A protein surface that mixes greasy side chains with charged ones poses a chemical problem: a binder must cover the hydrocarbon without stranding the charges away from water. Such a surface occurs on the helices of our target, a carrier domain-containing protein from an unclassified Saccharothrix.

Target sequence: MSTDPDIEHEIRKIIEVDLRWPVSQGELTSATKLGQDGLNLDSVMIIEFGIRVEQRFQTQFSDEEILGLADRTVGETAEYLRQRLADRS

The starting minibinder has 90 residues and meets it mainly through helices 4 and 5.

Starting sequence: PKMTKEEVKEILFSRLKDTIFEEIFEEFFDELEKTGELEEIFANYPTAIAFLILYRIFLKKAMKKGFSDEEAKEIREIFFEVYEYIKKKQ

Every structure here is a prediction, and each outcome is computed from those structures rather than measured. Each variant is made from the running best and compared with it.

## Variant 1: position 52

With L to V at position 52, the modelled interface deteriorates sharply. Binder L52, on helix 4, packs against target S43, V44, I47 and L67. The variant has no reliable pose, but valine plausibly lacks the reach to cover this largely nonpolar patch.

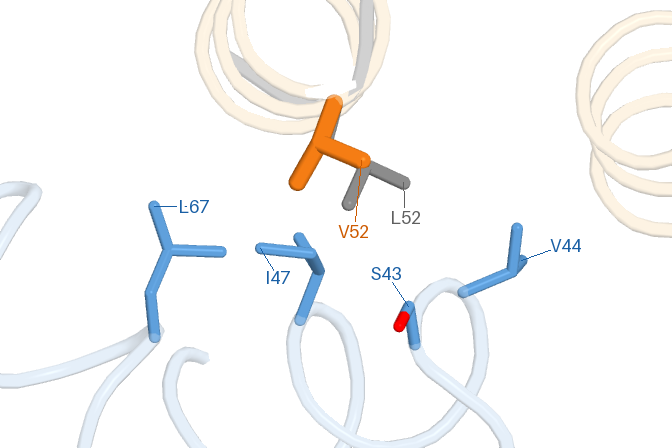
L to V at position 52, overlaid on the earlier pose near target S43, V44, I47 and L67, with the old side chain gray, the new one orange and target residues blue. The close-ups each come from a single predicted structure, whose polar contacts are dashed; only those that persist from model to model count as bonds in the text.

## Variant 2: position 53

Substituting I to T at position 53 makes the modelled interface deteriorate. The isoleucine, also on helix 4, rests against target D63. Threonine is smaller and more polar, so lost packing is a possible cause, though the variant's placement is too uncertain to tell.

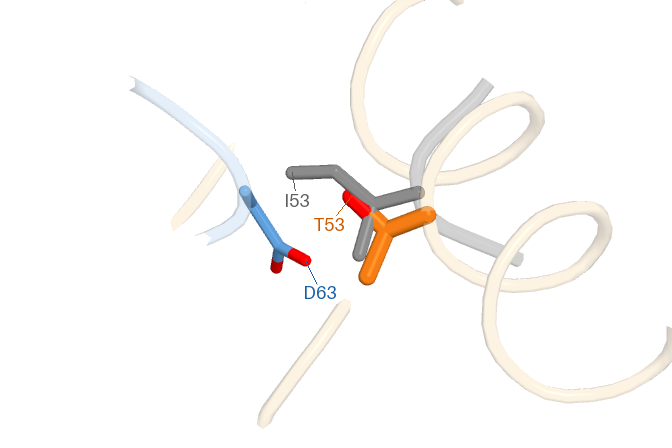
I to T at position 53, beside target D63.

## Variant 3: position 56

Next comes R to S at position 56, and the modelled interface deteriorates. This helix 4 arginine packs on target I47, I51 and I66, forms salt bridges with E54 and D63, and hydrogen-bonds to the F61 backbone. Short, uncharged serine only grazes I47, I51 and D63. A new salt bridge from binder D69 to target R52 evidently does not compensate.

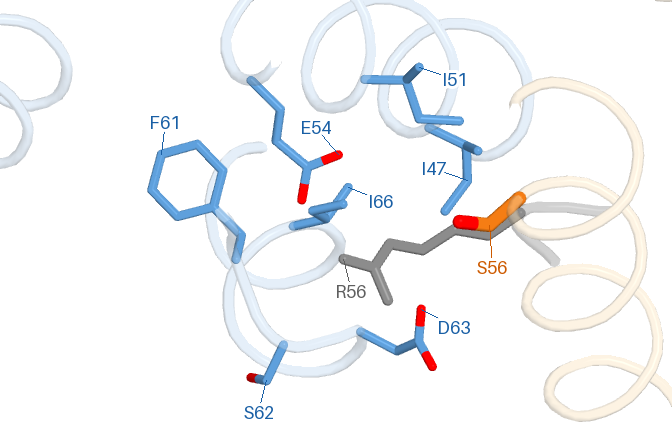
R to S at position 56, among target I47, I51, E54 and D63.

## Variant 4: positions 28, 56 and 76

Combining F to V at position 28, R to K at position 56 and R to Q at position 76 leaves the modelled interface essentially unchanged. Position 28, on helix 2, has no lasting target contact with either residue. Lysine keeps arginine's packing and the bridge to target D63, but loses E54 and F61. On helix 5, R76 packs on target V44 and M45 and pairs with E48; glutamine keeps M45 and hydrogen-bonds to E48. The set is tolerated but not carried forward.

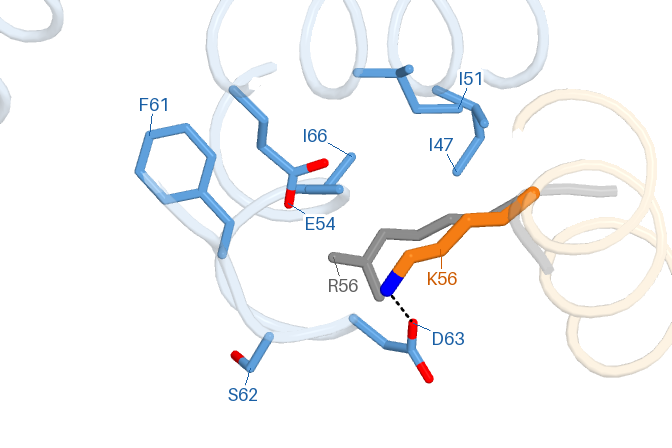
R to K at position 56, among target I47, I51, D63 and I66.

## Variant 5: positions 52, 56 and 89

The modelled interface deteriorates with L to A at position 52, R to K at position 56 and K to H at position 89. Alanine retains only target S43 of leucine's partners, lysine behaves as before, and position 89 makes no persistent contact. Elsewhere, binder I53 and F80 lose their packing, and binder K73 approaches the like-charged target R20. Shortening L52 is a likely contributor, although it is not isolated here.

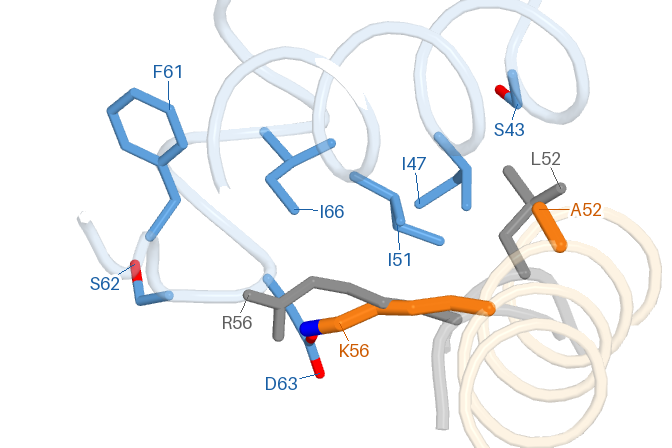
L to A at position 52 and R to K at position 56, near target S43, I47 and D63.

## Variant 6: positions 52, 53 and 56

Under L to I at position 52, I to L at position 53 and R to V at position 56, the modelled interface deteriorates severely. No dependable pose emerges. The first two substitutions change branching, while valine removes the charge that paired with target E54 and D63. Their effects cannot be separated.

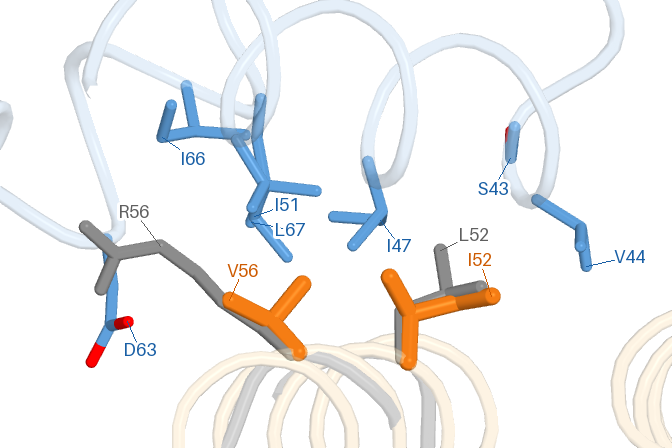
L to I at position 52 and R to V at position 56, overlaid on the earlier pose near target V44, I47, I51 and D63.

## Variant 7: position 56

For R to W at position 56, the modelled interface deteriorates. Tryptophan offers ample nonpolar surface but cannot form arginine's salt bridges. The pose is uncertain, so we can only infer that bulk does not replace a flexible, positive side chain.

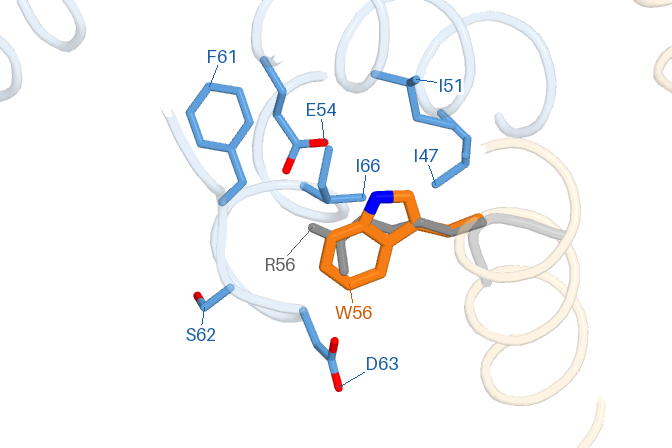
R to W at position 56, near target I51, E54 and D63.

## Variant 8: position 59

Changing L to Q at position 59 causes the modelled interface to deteriorate greatly. Leucine, on helix 4, lies against target E48 and I51. The variant cannot be placed with confidence; a polar amide probably makes a poor cover for I51.

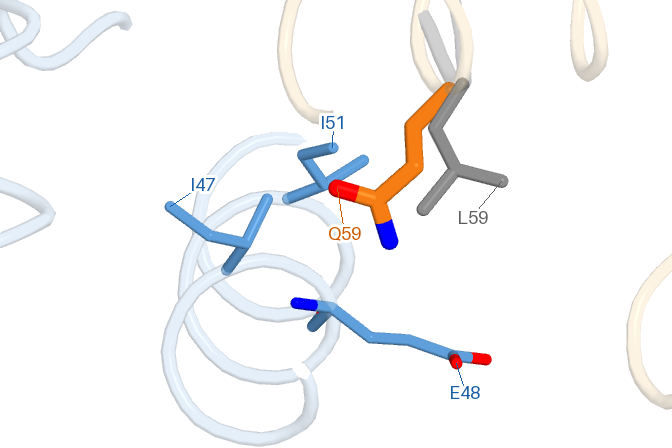
L to Q at position 59, near target I47, E48 and I51.

## Variant 9: position 80

With F to A at position 80, the modelled interface improves. On helix 5, the phenylalanine ring packs against target D42, whereas alanine contacts V44. Trading a ring beside a carboxylate for a small nonpolar contact may let the helix sit more comfortably. This variant becomes the running best.

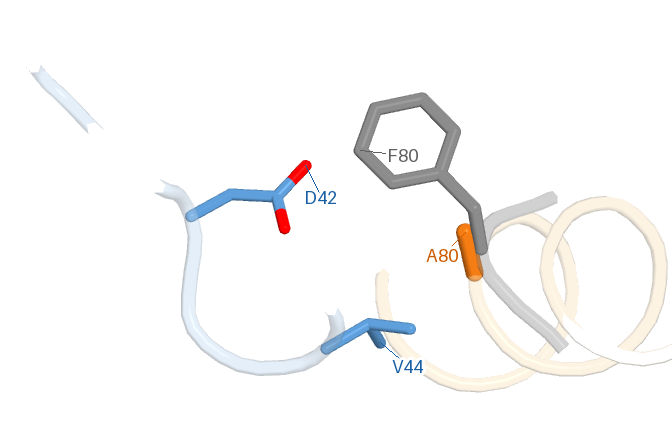
F to A at position 80, beside target D42 and V44.

## Variant 10: positions 53, 56 and 76

Together, I to Y at position 53, R to L at position 56 and R to L at position 76 make the modelled interface deteriorate sharply. There is no trustworthy pose to inspect. The set adds bulk beside target D63 and removes the arginines paired with E48, E54 and D63, so both crowding and lost charge are candidates.

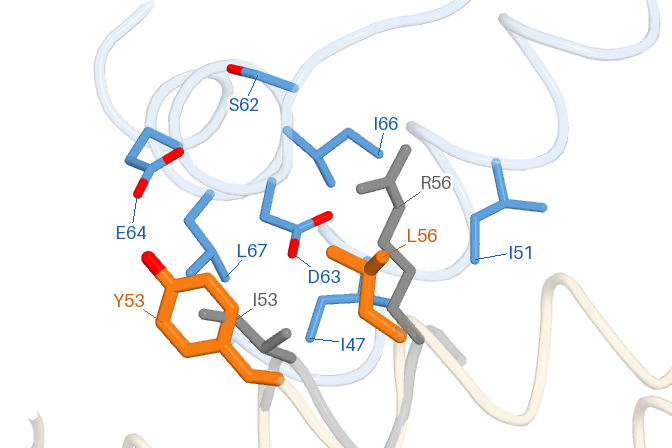
I to Y at position 53 and R to L at position 56, near target I47, I51, D63 and L67.

## Variant 11: position 76

The modelled interface deteriorates after R to N at position 76. Arginine packs on target V44 and M45 and bridges to E48, while the shorter, neutral asparagine only brushes them. Reach may matter here, since the longer glutamine was tolerated as part of variant 4.

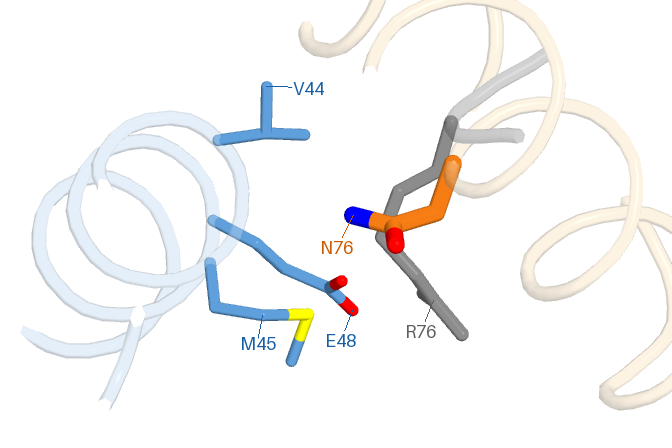
R to N at position 76, near target V44, M45 and E48.

## Variant 12: position 53

Given I to M at position 53, the modelled interface improves. Methionine keeps the contact with target D63 and extends to L67, probably because its unbranched chain is longer and more flexible. Binder Y45, in a loop, also gains packing and a hydrogen bond with D63. The running best now carries M53 and A80.

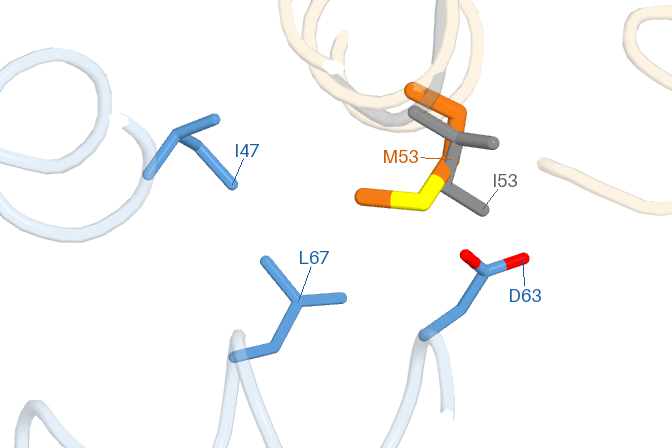
I to M at position 53, near target I47, D63 and L67.

## Variant 13: positions 56, 69 and 83

With R to V at position 56, D to N at position 69 and Y to W at position 83, the modelled interface deteriorates markedly. Valine keeps only target I47. On helix 5, N69 trades a salt bridge to target R52 for a hydrogen bond, and W83 still packs on target S43 and V44 but loses tyrosine's hydrogen bond to S43. Binder Y45 also lets go of target D63. Several polar links weaken at once, so no single substitution takes the blame.

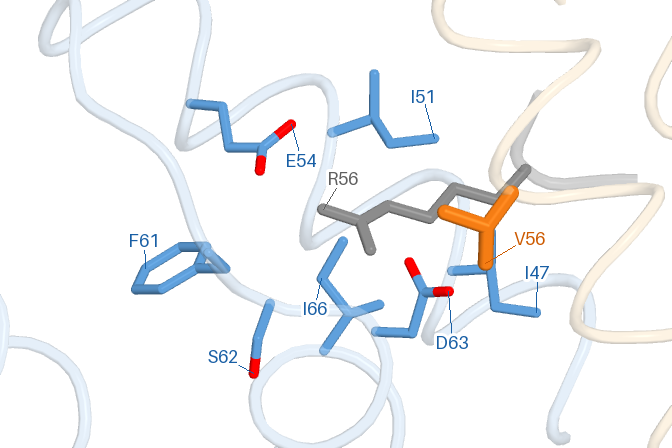
R to V at position 56, among target I47, I51, E54 and D63.

## Variant 14: position 63

The substitution M to A at position 63 makes the modelled interface deteriorate steeply. In the running best, this helix 4 methionine packs on target I51 and R52; alanine merely skims Q55. Binder D69 also switches its salt bridge from target R52 to R20. The long side chain appears necessary to cover this end of the patch.

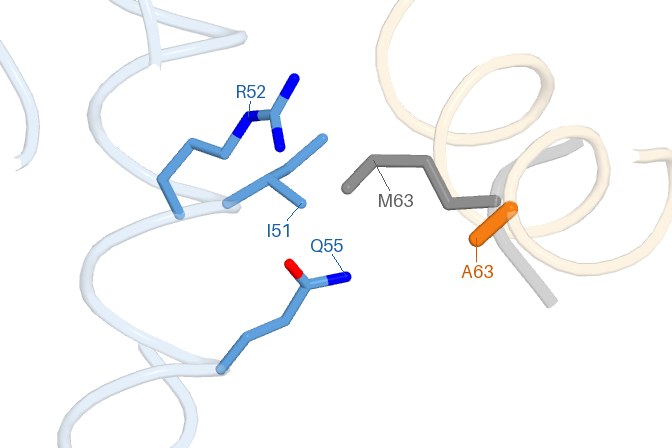
M to A at position 63, near target I51, R52 and Q55.

## Variant 15: position 79

After F to Y at position 79, the modelled interface holds steady. Either ring, on helix 5, has only glancing contact with target V44, and the added hydroxyl finds no target partner. The running best keeps F79.

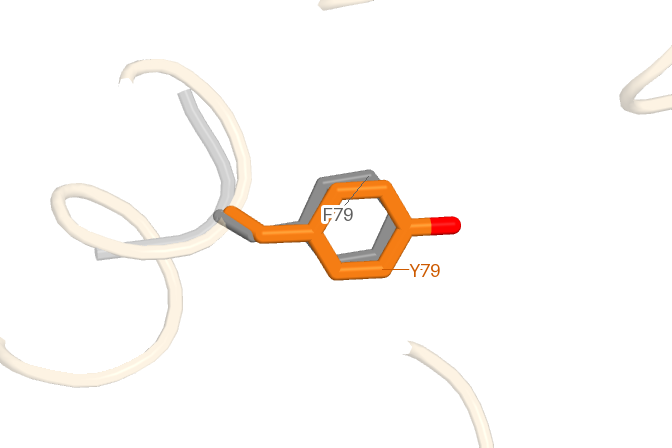
F to Y at position 79, with no target residue close enough to be drawn.

## Variant 16: position 76

R to N at position 76 returns, now alongside binder M53, and the modelled interface deteriorates heavily. Asparagine hydrogen-bonds to target E48, but the salt bridge and the packing on V44 and M45 disappear. The contacts do not explain why the penalty exceeds that in variant 11.

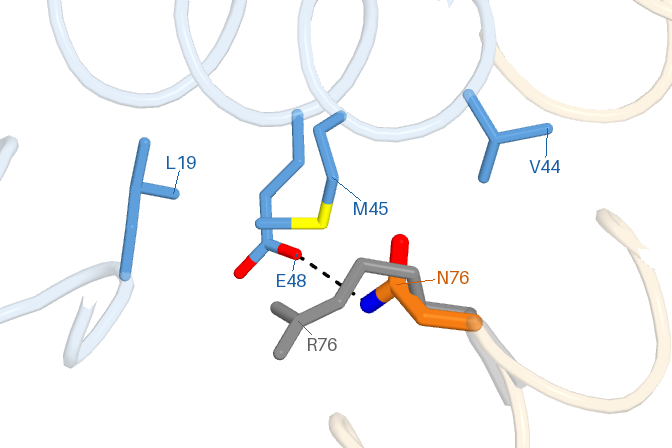
R to N at position 76, near target L19, V44, M45 and E48.

## Variant 17: positions 44, 72 and 76

With N to K at position 44, A to L at position 72 and R to N at position 76, the modelled interface improves. Binder K44, on helix 3, just reaches target E64, where asparagine had no stable contact. L72, on helix 5, grazes target R52, as alanine did along with E48. N76 only brushes target V44, M45 and E48. Binder D69 loses both its bridge to target R52 and its like-charge approach to D18.

These light contacts do not explain the gain. Since N76 alone is harmful on this background, one or both companion substitutions presumably change its context. All three are carried forward.

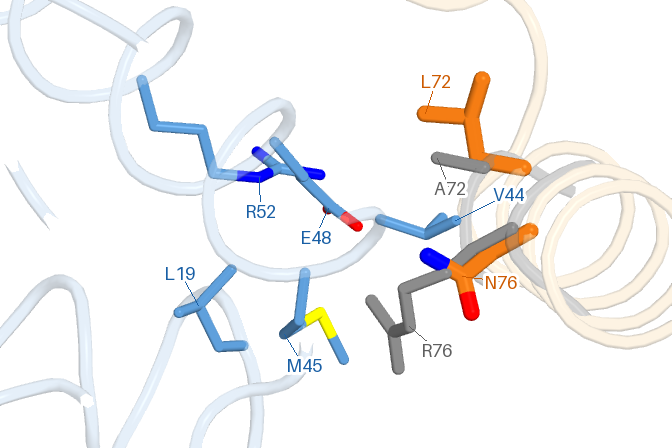
A to L at position 72 and R to N at position 76, near target V44, M45, E48 and R52.

## What this target asks of a binder

Variant 17 is the overall best, with a confidently modelled interface that improves greatly on the start. It carries K44, M53, L72, N76 and A80.

Final sequence: PKMTKEEVKEILFSRLKDTIFEEIFEEFFDELEKTGELEEIFAKYPTAIAFLMLYRIFLKKAMKKGFSDEELKEINEIFAEVYEYIKKKQ

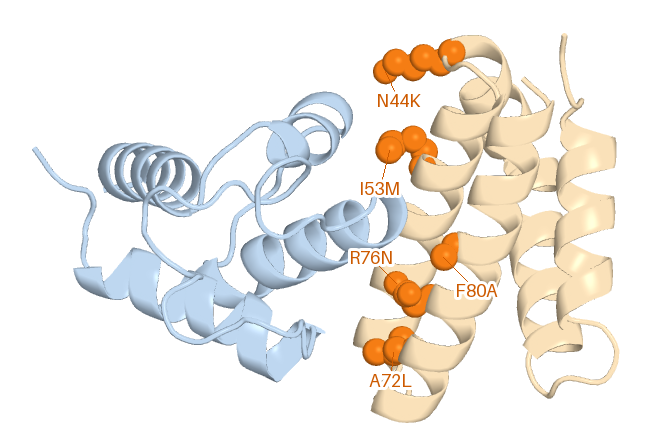
The final complex, with the target pale blue, the binder pale orange and side chains that differ from the start as orange spheres.

The predictions favor a nonpolar face on binder helix 4: L52, Y55, L59 and M63 cover target V44, I47 and I51, and flexible M53 reaches L67. Position 56 suits a long, positive side chain that crosses the hydrocarbon to reach the acids beyond; arginine does this, and lysine is tolerated in one combination. Binder K60 also pairs with target E54, while Y45 and Y83 hydrogen-bond to target D63 and S43, though none of these is tested alone. At position 80, small alanine is preferred to phenylalanine.

The models argue against shortening positions 52 or 63, placing small or medium polar residues at 53 or 59, and removing the charge at 56. At position 76, they favor keeping arginine over introducing asparagine alone, which is beneficial only as part of the set with K44 and L72.